An arginine on a β-strand of ArsR2, a putative arsenical resistance operon repressor from Halobacterium salinarum, lay within reach of both helices of a 75-residue minibinder. Other basic side chains stood near it on the target's strands, and a neighboring helical surface completed the site.

Target sequence: MVQDATADGVMDASDACCAPPGNVDSDAMATDLQVLSAMGNDTRYELLRRIANADDGVCVCDLEATVGVSQSAVSQALSRLYTAGLVTRRKEGSWRYYEPTETTEVLLETLDDLRGNHE

Starting binder: NPMTLSEIRFELLQILNKVQDAIADSWILADKIQKAGASEEILKALDEIDEIYDEQEKALKEAIEIVEKLIKEEQ

Predicted complex (target, then binder):
């Protein structure tokens, strides 16, 4: 049980026999795990990077040829990325594109910064 | 045995996932058809298919939100 540390008569954390583990926001955890698990696969991560690196979104059949997996594997991967909020679908005229969300852009930039900051 | 709200939510999520997979498949097919130089009539039919899928996806998400509200009200 977590108590506020502001009132008289409440034992502060330094006096506790064993400090309790920190709390976890279960809704935030579920959201974060959905994102991380969607990214944590070779095919999905490669697709995500290729979508994010394109200037104006990517037509889907170009992705299939590039990744070297079946059409159904590409569609399942795109579906998983879409469900996780990592890509969006856009139609412009008759052309259908996938493009990255802001979440993807921030996450991939962070990974690039971490990888590149230790030169 | 009647289904719990959690079981209903789970089954609706399974249906939603199948619809989202079908949308991705449909987009791959439509893109291939467009690159092959399809008639304007075919392209319009593909756009109509997209619209119907989008409506189905939206309805499923709304149904899931309703079930999620009912689950919270049981708490």
């Amino acid at each position: 049980m977590v108590q506020d540390a502001t009132a008289d008569g409440v034992m502060d954390a330094s006096d506790a026999c064993c400090a309790p583990p920190g709390n976890v926001d279960s809704d935030a955890m579920a959201t974060d795990l959905q994102v991380l698990s969607a990214m944590g696969n070779d095919t999905r991560y490669e697709l995500l990077r290729r979508i994010a690196n394109a200037d104006d979104g990517v037509c889907v059949c170009d992705l299939e040829a590039t990744v070297g997996v079946s059409q159904s594997a590409v569609s399942q991967a795109l579906s998983r990325l879409y469900t996780a909020g990592l890509v969006t679908r856009r139609k412009e005229g008759s052309w259908r594109y996938y493009e990255p969300t802001e979440t993807t852009e921030v996450l991939l930039e962070t990974l690039d910064d971490l990888r590149g900051n230790h030169e | 045995n009647p289904m719990t709200l959690s079981e209903i939510r789970f089954e609706l999520l399974q249906i939603l996932n199948k619809v989202q997979d079908a949308i991705a498949d449909s987009w791959i097919l439509a893109d291939k058809i467009q690159k092959a130089g399809a008639s304007e009539e075919i392209l319009k039919a593909l756009d109509e298919i997209d619209e119907i899928y989008d409506e189905q996806e939206k309805a499923l998400k709304e149904a899931i939100e309703i079930v999620e509200k009912l689950i919270k009200e049981e708490q």

All structures and binding effects described here were predicted by computation, and none is an experimental observation. In the starting complex, binder helix 1 ran across the target's helices and strands, while acidic residues on helix 2 faced target R89, K91 and that arginine, R96. Each trial made a substitution in the template, meaning the best design so far, and was judged against it.

The first trial, D50Y, ranked worse. From helix 2, the aspartate had formed salt bridges with target K91 and R96, which a neutral tyrosine cannot do. Loss of that charge pairing was a plausible cause, although the variant could not be placed reliably on the target.

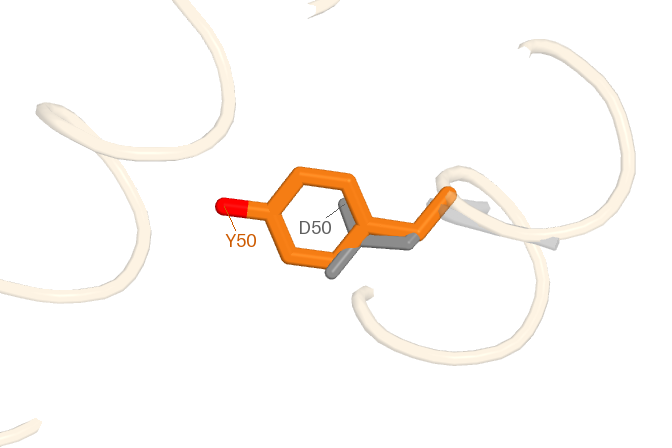
D50Y, with the old binder laid onto the new pose, the old side chain gray and the new one orange; target residues, blue in close-ups, are too distant to be drawn here. Here and below, any dashes link polar atoms that lie close in one sampled model; the text goes by what most predictions agree on, which may be fewer bonds.

Q34K was also disfavored by the calculation. The glutamine, on helix 1, had rested against target S94 and W95. The lysine's position was uncertain, but a positive charge may have been unwelcome so near the basic strands.

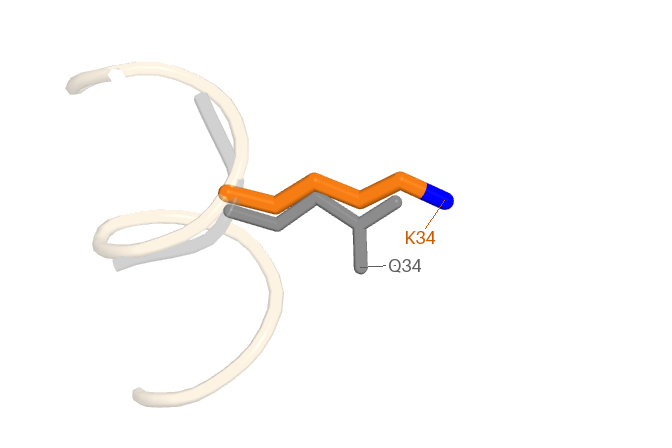
Q34K, with the old binder overlaid on the new pose and no target residue near enough to draw.

With D54Q, the design ranked worse. The helix 2 aspartate had paired with target R89, and glutamine offered polarity without charge. This suggested that the salt bridge was useful in this template, though no dependable structure showed what replaced it.

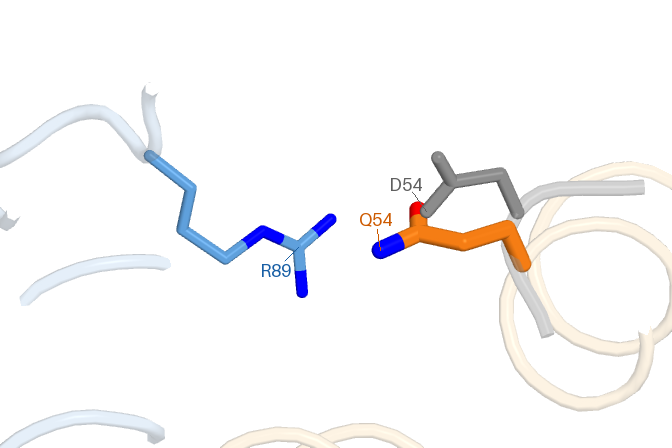
D54Q beside target R89.

E57F was slightly disfavored. The glutamate, farther along helix 2, had made a hydrogen bond to target Y82 and a salt bridge with R89. Phenylalanine can form neither, and its own contacts remained unresolved.

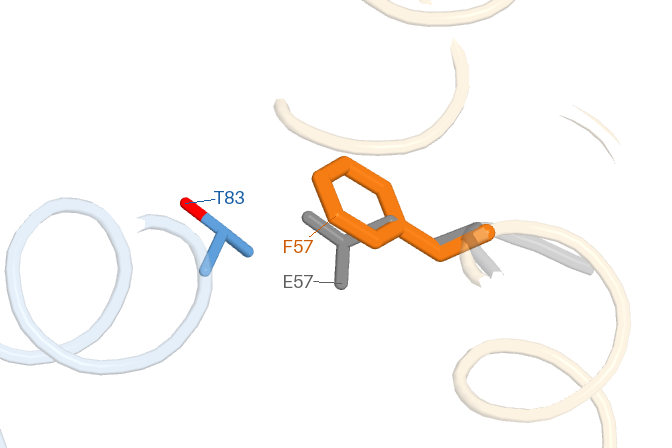
E57F near target T83, with the old binder laid onto the new pose.

I23Y left the ranking about where it was. The helix 1 isoleucine had lain against target R89. An aromatic ring can also lie along an arginine, but the model was too uncertain to show whether this one did, and isoleucine was retained.

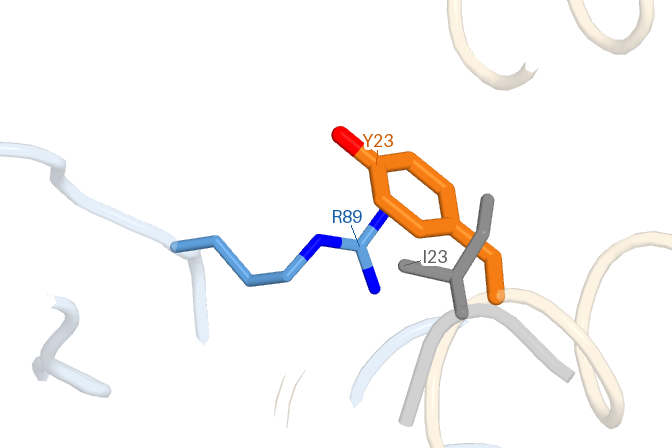
I23Y beside target R89.

The calculation was likewise indifferent to I28N. On helix 1, the isoleucine had nestled among target V60, Q71, V74 and S75. Asparagine still touched V60 and Q71, and it hydrogen-bonded to E64, Q71 and S75. Elsewhere, binder Q20 and A24 gained contacts, while D25, W27 and K32 lost some, including the salt bridge from K32 to target E64. The gains and losses apparently balanced, and the substitution was not kept.

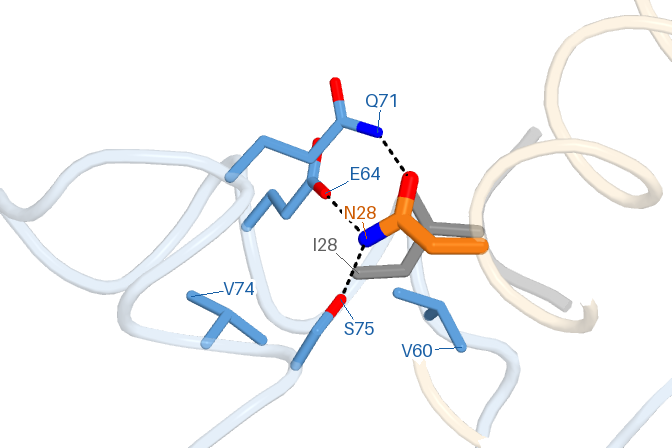
I28N among target V60, E64, Q71, V74 and S75.

E57Y ranked about the same as the template, which stayed unchanged. Like phenylalanine, tyrosine removed the carboxylate that had engaged target Y82 and R89, so that charge appeared dispensable. Its hydroxyl might account for the small difference between the two rings, but there was no trustworthy pose to confirm this.

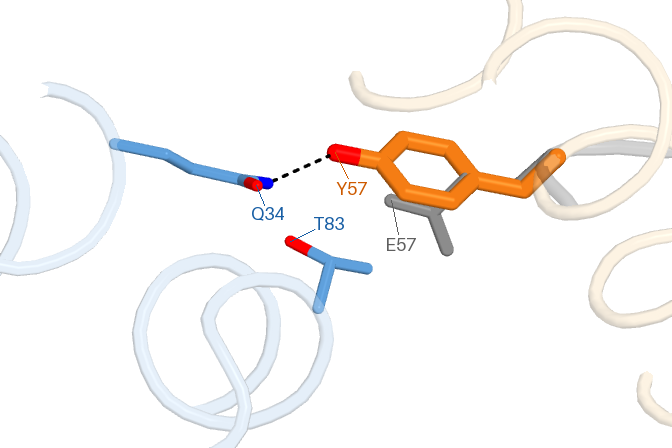
E57Y with the target's Q34 and T83, the old binder superimposed on the new pose.

A30K ranked worse. The small helix 1 alanine had sat against target R96. The variant's placement was unclear, but a long cationic side chain there could have crowded or repelled the arginine.

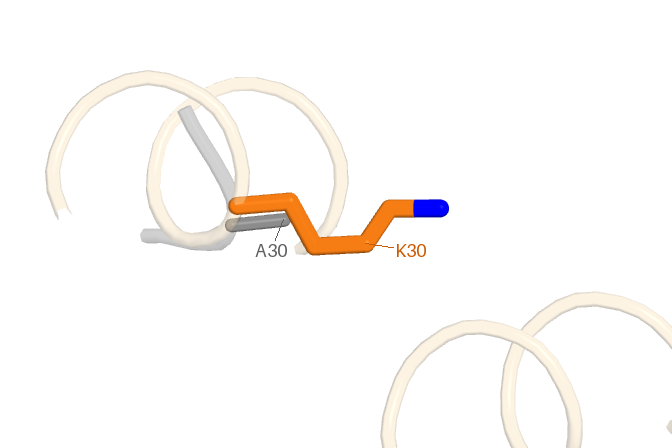
A30K, with the old binder laid onto the new pose and no target residue within drawing range.

D31N was favored by the calculation and entered the template. The helix 1 aspartate had touched target C59 and C61 and hydrogen-bonded to the backbone of V60 and C61. Asparagine lay against V60, C61, W95 and R96, and its hydrogen bond went to the backbone of R96. An amide is about the size of a carboxylate but can donate hydrogen bonds as well as accept them, which probably helped it connect the target's helical surface with the strand.

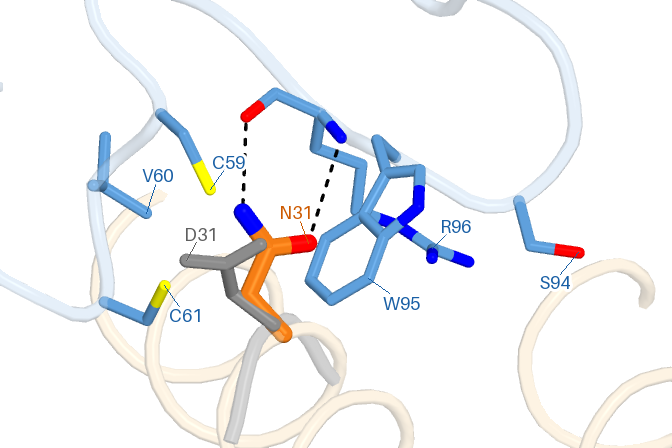
D31N among target C59, V60, C61, S94, W95 and R96.

Against this new template, K35L made little difference and was not adopted. The helix 1 lysine had formed a salt bridge with target D62 and leaned on W95. Leucine kept the W95 contact and added C61, while binder N31 lost its packing against target R96. Nonpolar contact seemed roughly to compensate for the ion pair.

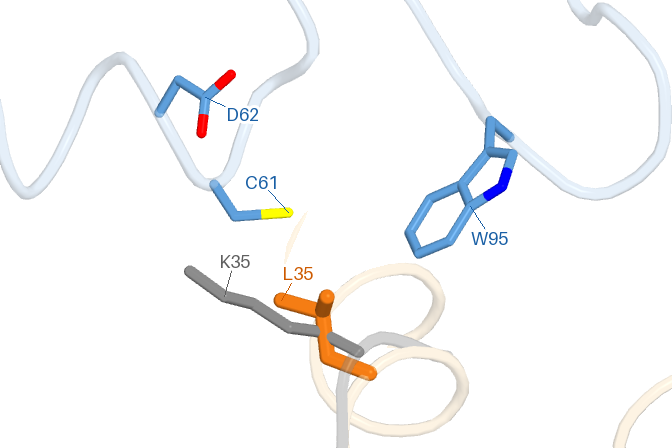
K35L with target C61, D62 and W95.

D47Y also ranked about level with the template. Salt bridges from this helix 2 position to target K91 and R96 gave way to a tyrosine resting on K91. Binder D50 and D54 made new contacts with the same lysine, the latter a salt bridge, so neighboring acids may have covered the loss. The aspartate stayed.

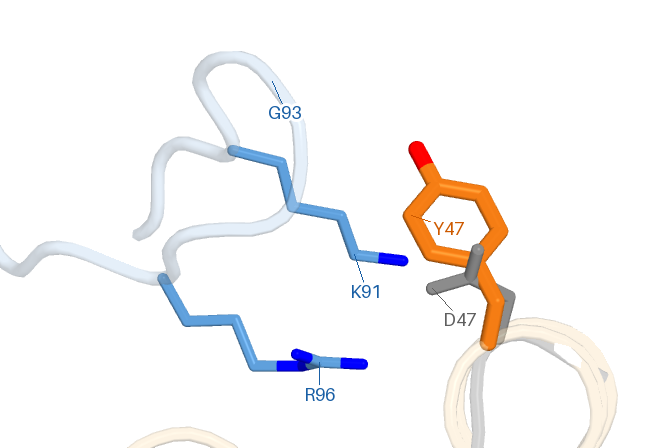
D47Y with target K91, G93 and R96.

Q34N ranked better and was carried forward. Glutamine had simply touched target S94 and W95, whereas asparagine hydrogen-bonded to the S94 backbone while remaining against W95. Shortening the side chain by a methylene evidently brought the amide into register with the loop. Together with the earlier lysine result, this pointed to a preference for a short, neutral, polar residue.

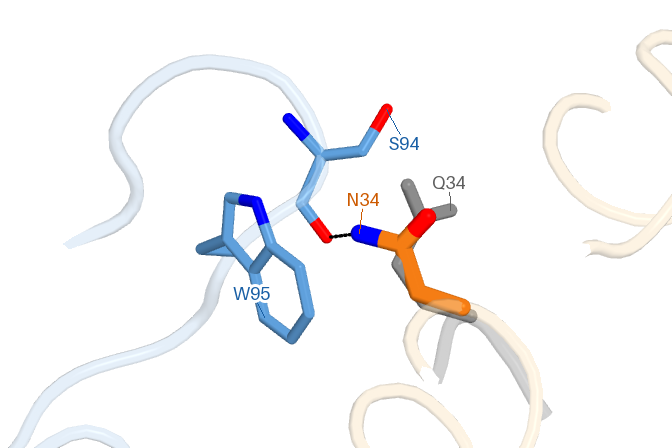
Q34N beside target S94 and W95.

A30D produced no appreciable change in rank, and alanine remained. The aspartate turned simple contact with target R96 into a salt bridge. Binder L43 also reached target S94, and D54 replaced D50 as a partner of target K91. An acid was thus tolerated where lysine had not been, consistent with the local positive charge, but the cost of stripping water from it may have offset the new pairing.

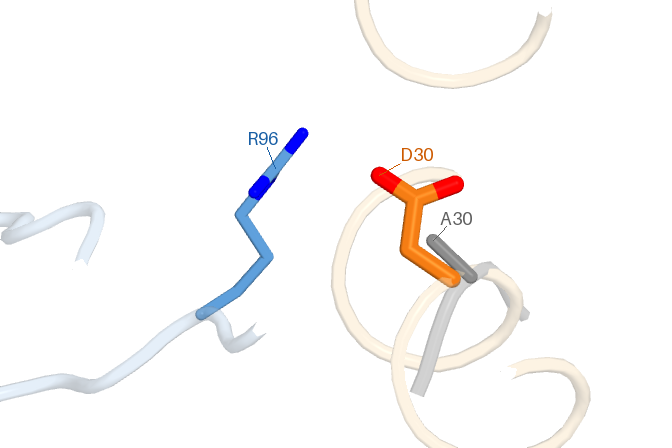
A30D beside target R96.

The calculation favored L29H, which joined the template. The helix 1 leucine had only grazed target Q71, but histidine both lay against it and hydrogen-bonded to it. Binder D25 also shifted its hydrogen bond from target S75 to Q71. A polar ring probably suited the glutamine's amide better than a hydrocarbon did, although the D25 rearrangement may have contributed.

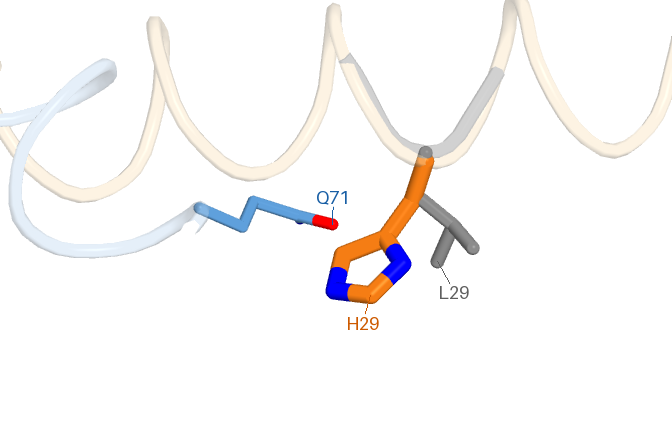
L29H beside target Q71.

W27L ranked worse, so tryptophan was kept. From helix 1, its indole had spread across target R89, R90, K91 and R96. Leucine retained R89 and R96 and reached Y98, but lost R90 and K91. A regained hydrogen bond from binder E57 to target Y82 did not make up the difference. The broad ring likely suited these long cationic side chains better than a smaller aliphatic group could.

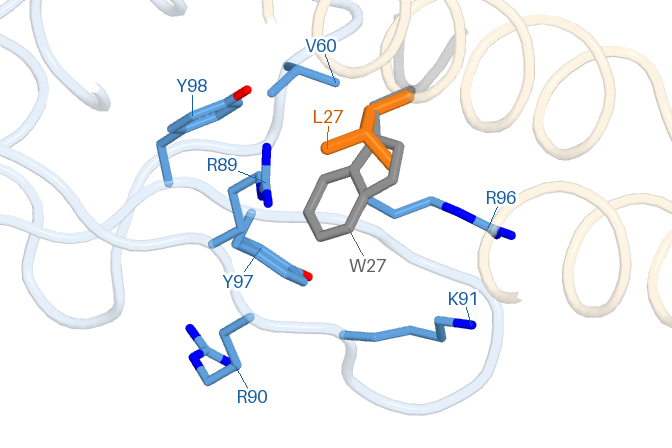
W27L among target V60, R89, R90, K91, R96, Y97 and Y98.

The best design overall was L29H/D31N/Q34N. It ranked far better than the starting binder, and its interface was predicted with moderate confidence.

Final binder: NPMTLSEIRFELLQILNKVQDAIADSWIHANKINKAGASEEILKALDEIDEIYDEQEKALKEAIEIVEKLIKEEQ

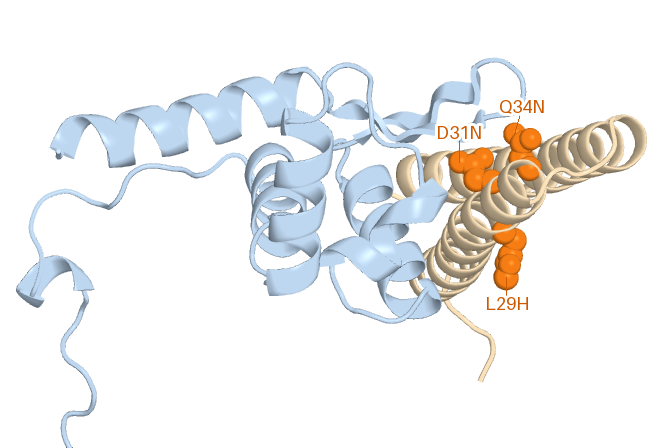
The whole final complex, with the target pale blue, the binder pale orange and the side chains of L29H/D31N/Q34N as orange spheres.

For this target, the predictions favored a binder whose first helix combined a broad aromatic surface with well-placed polar groups. Tryptophan at position 27 covered the basic strands, asparagines at 31 and 34 bonded to the target backbone at R96 and S94, and histidine at 29 engaged target Q71. On helix 2, aspartates were preferred at 50 and 54, though both were tested only in the starting design and the D54 salt bridge was absent from the final model. Binder positions 23, 28, 35, 47 and 57 each tolerated a different chemistry without benefit, and position 30 accepted alanine or aspartate. The predictions argued against lysine at 30 or 34, against neutral replacements for the acids at 50 and 54, against reducing W27 to leucine and, mildly, against phenylalanine at 57.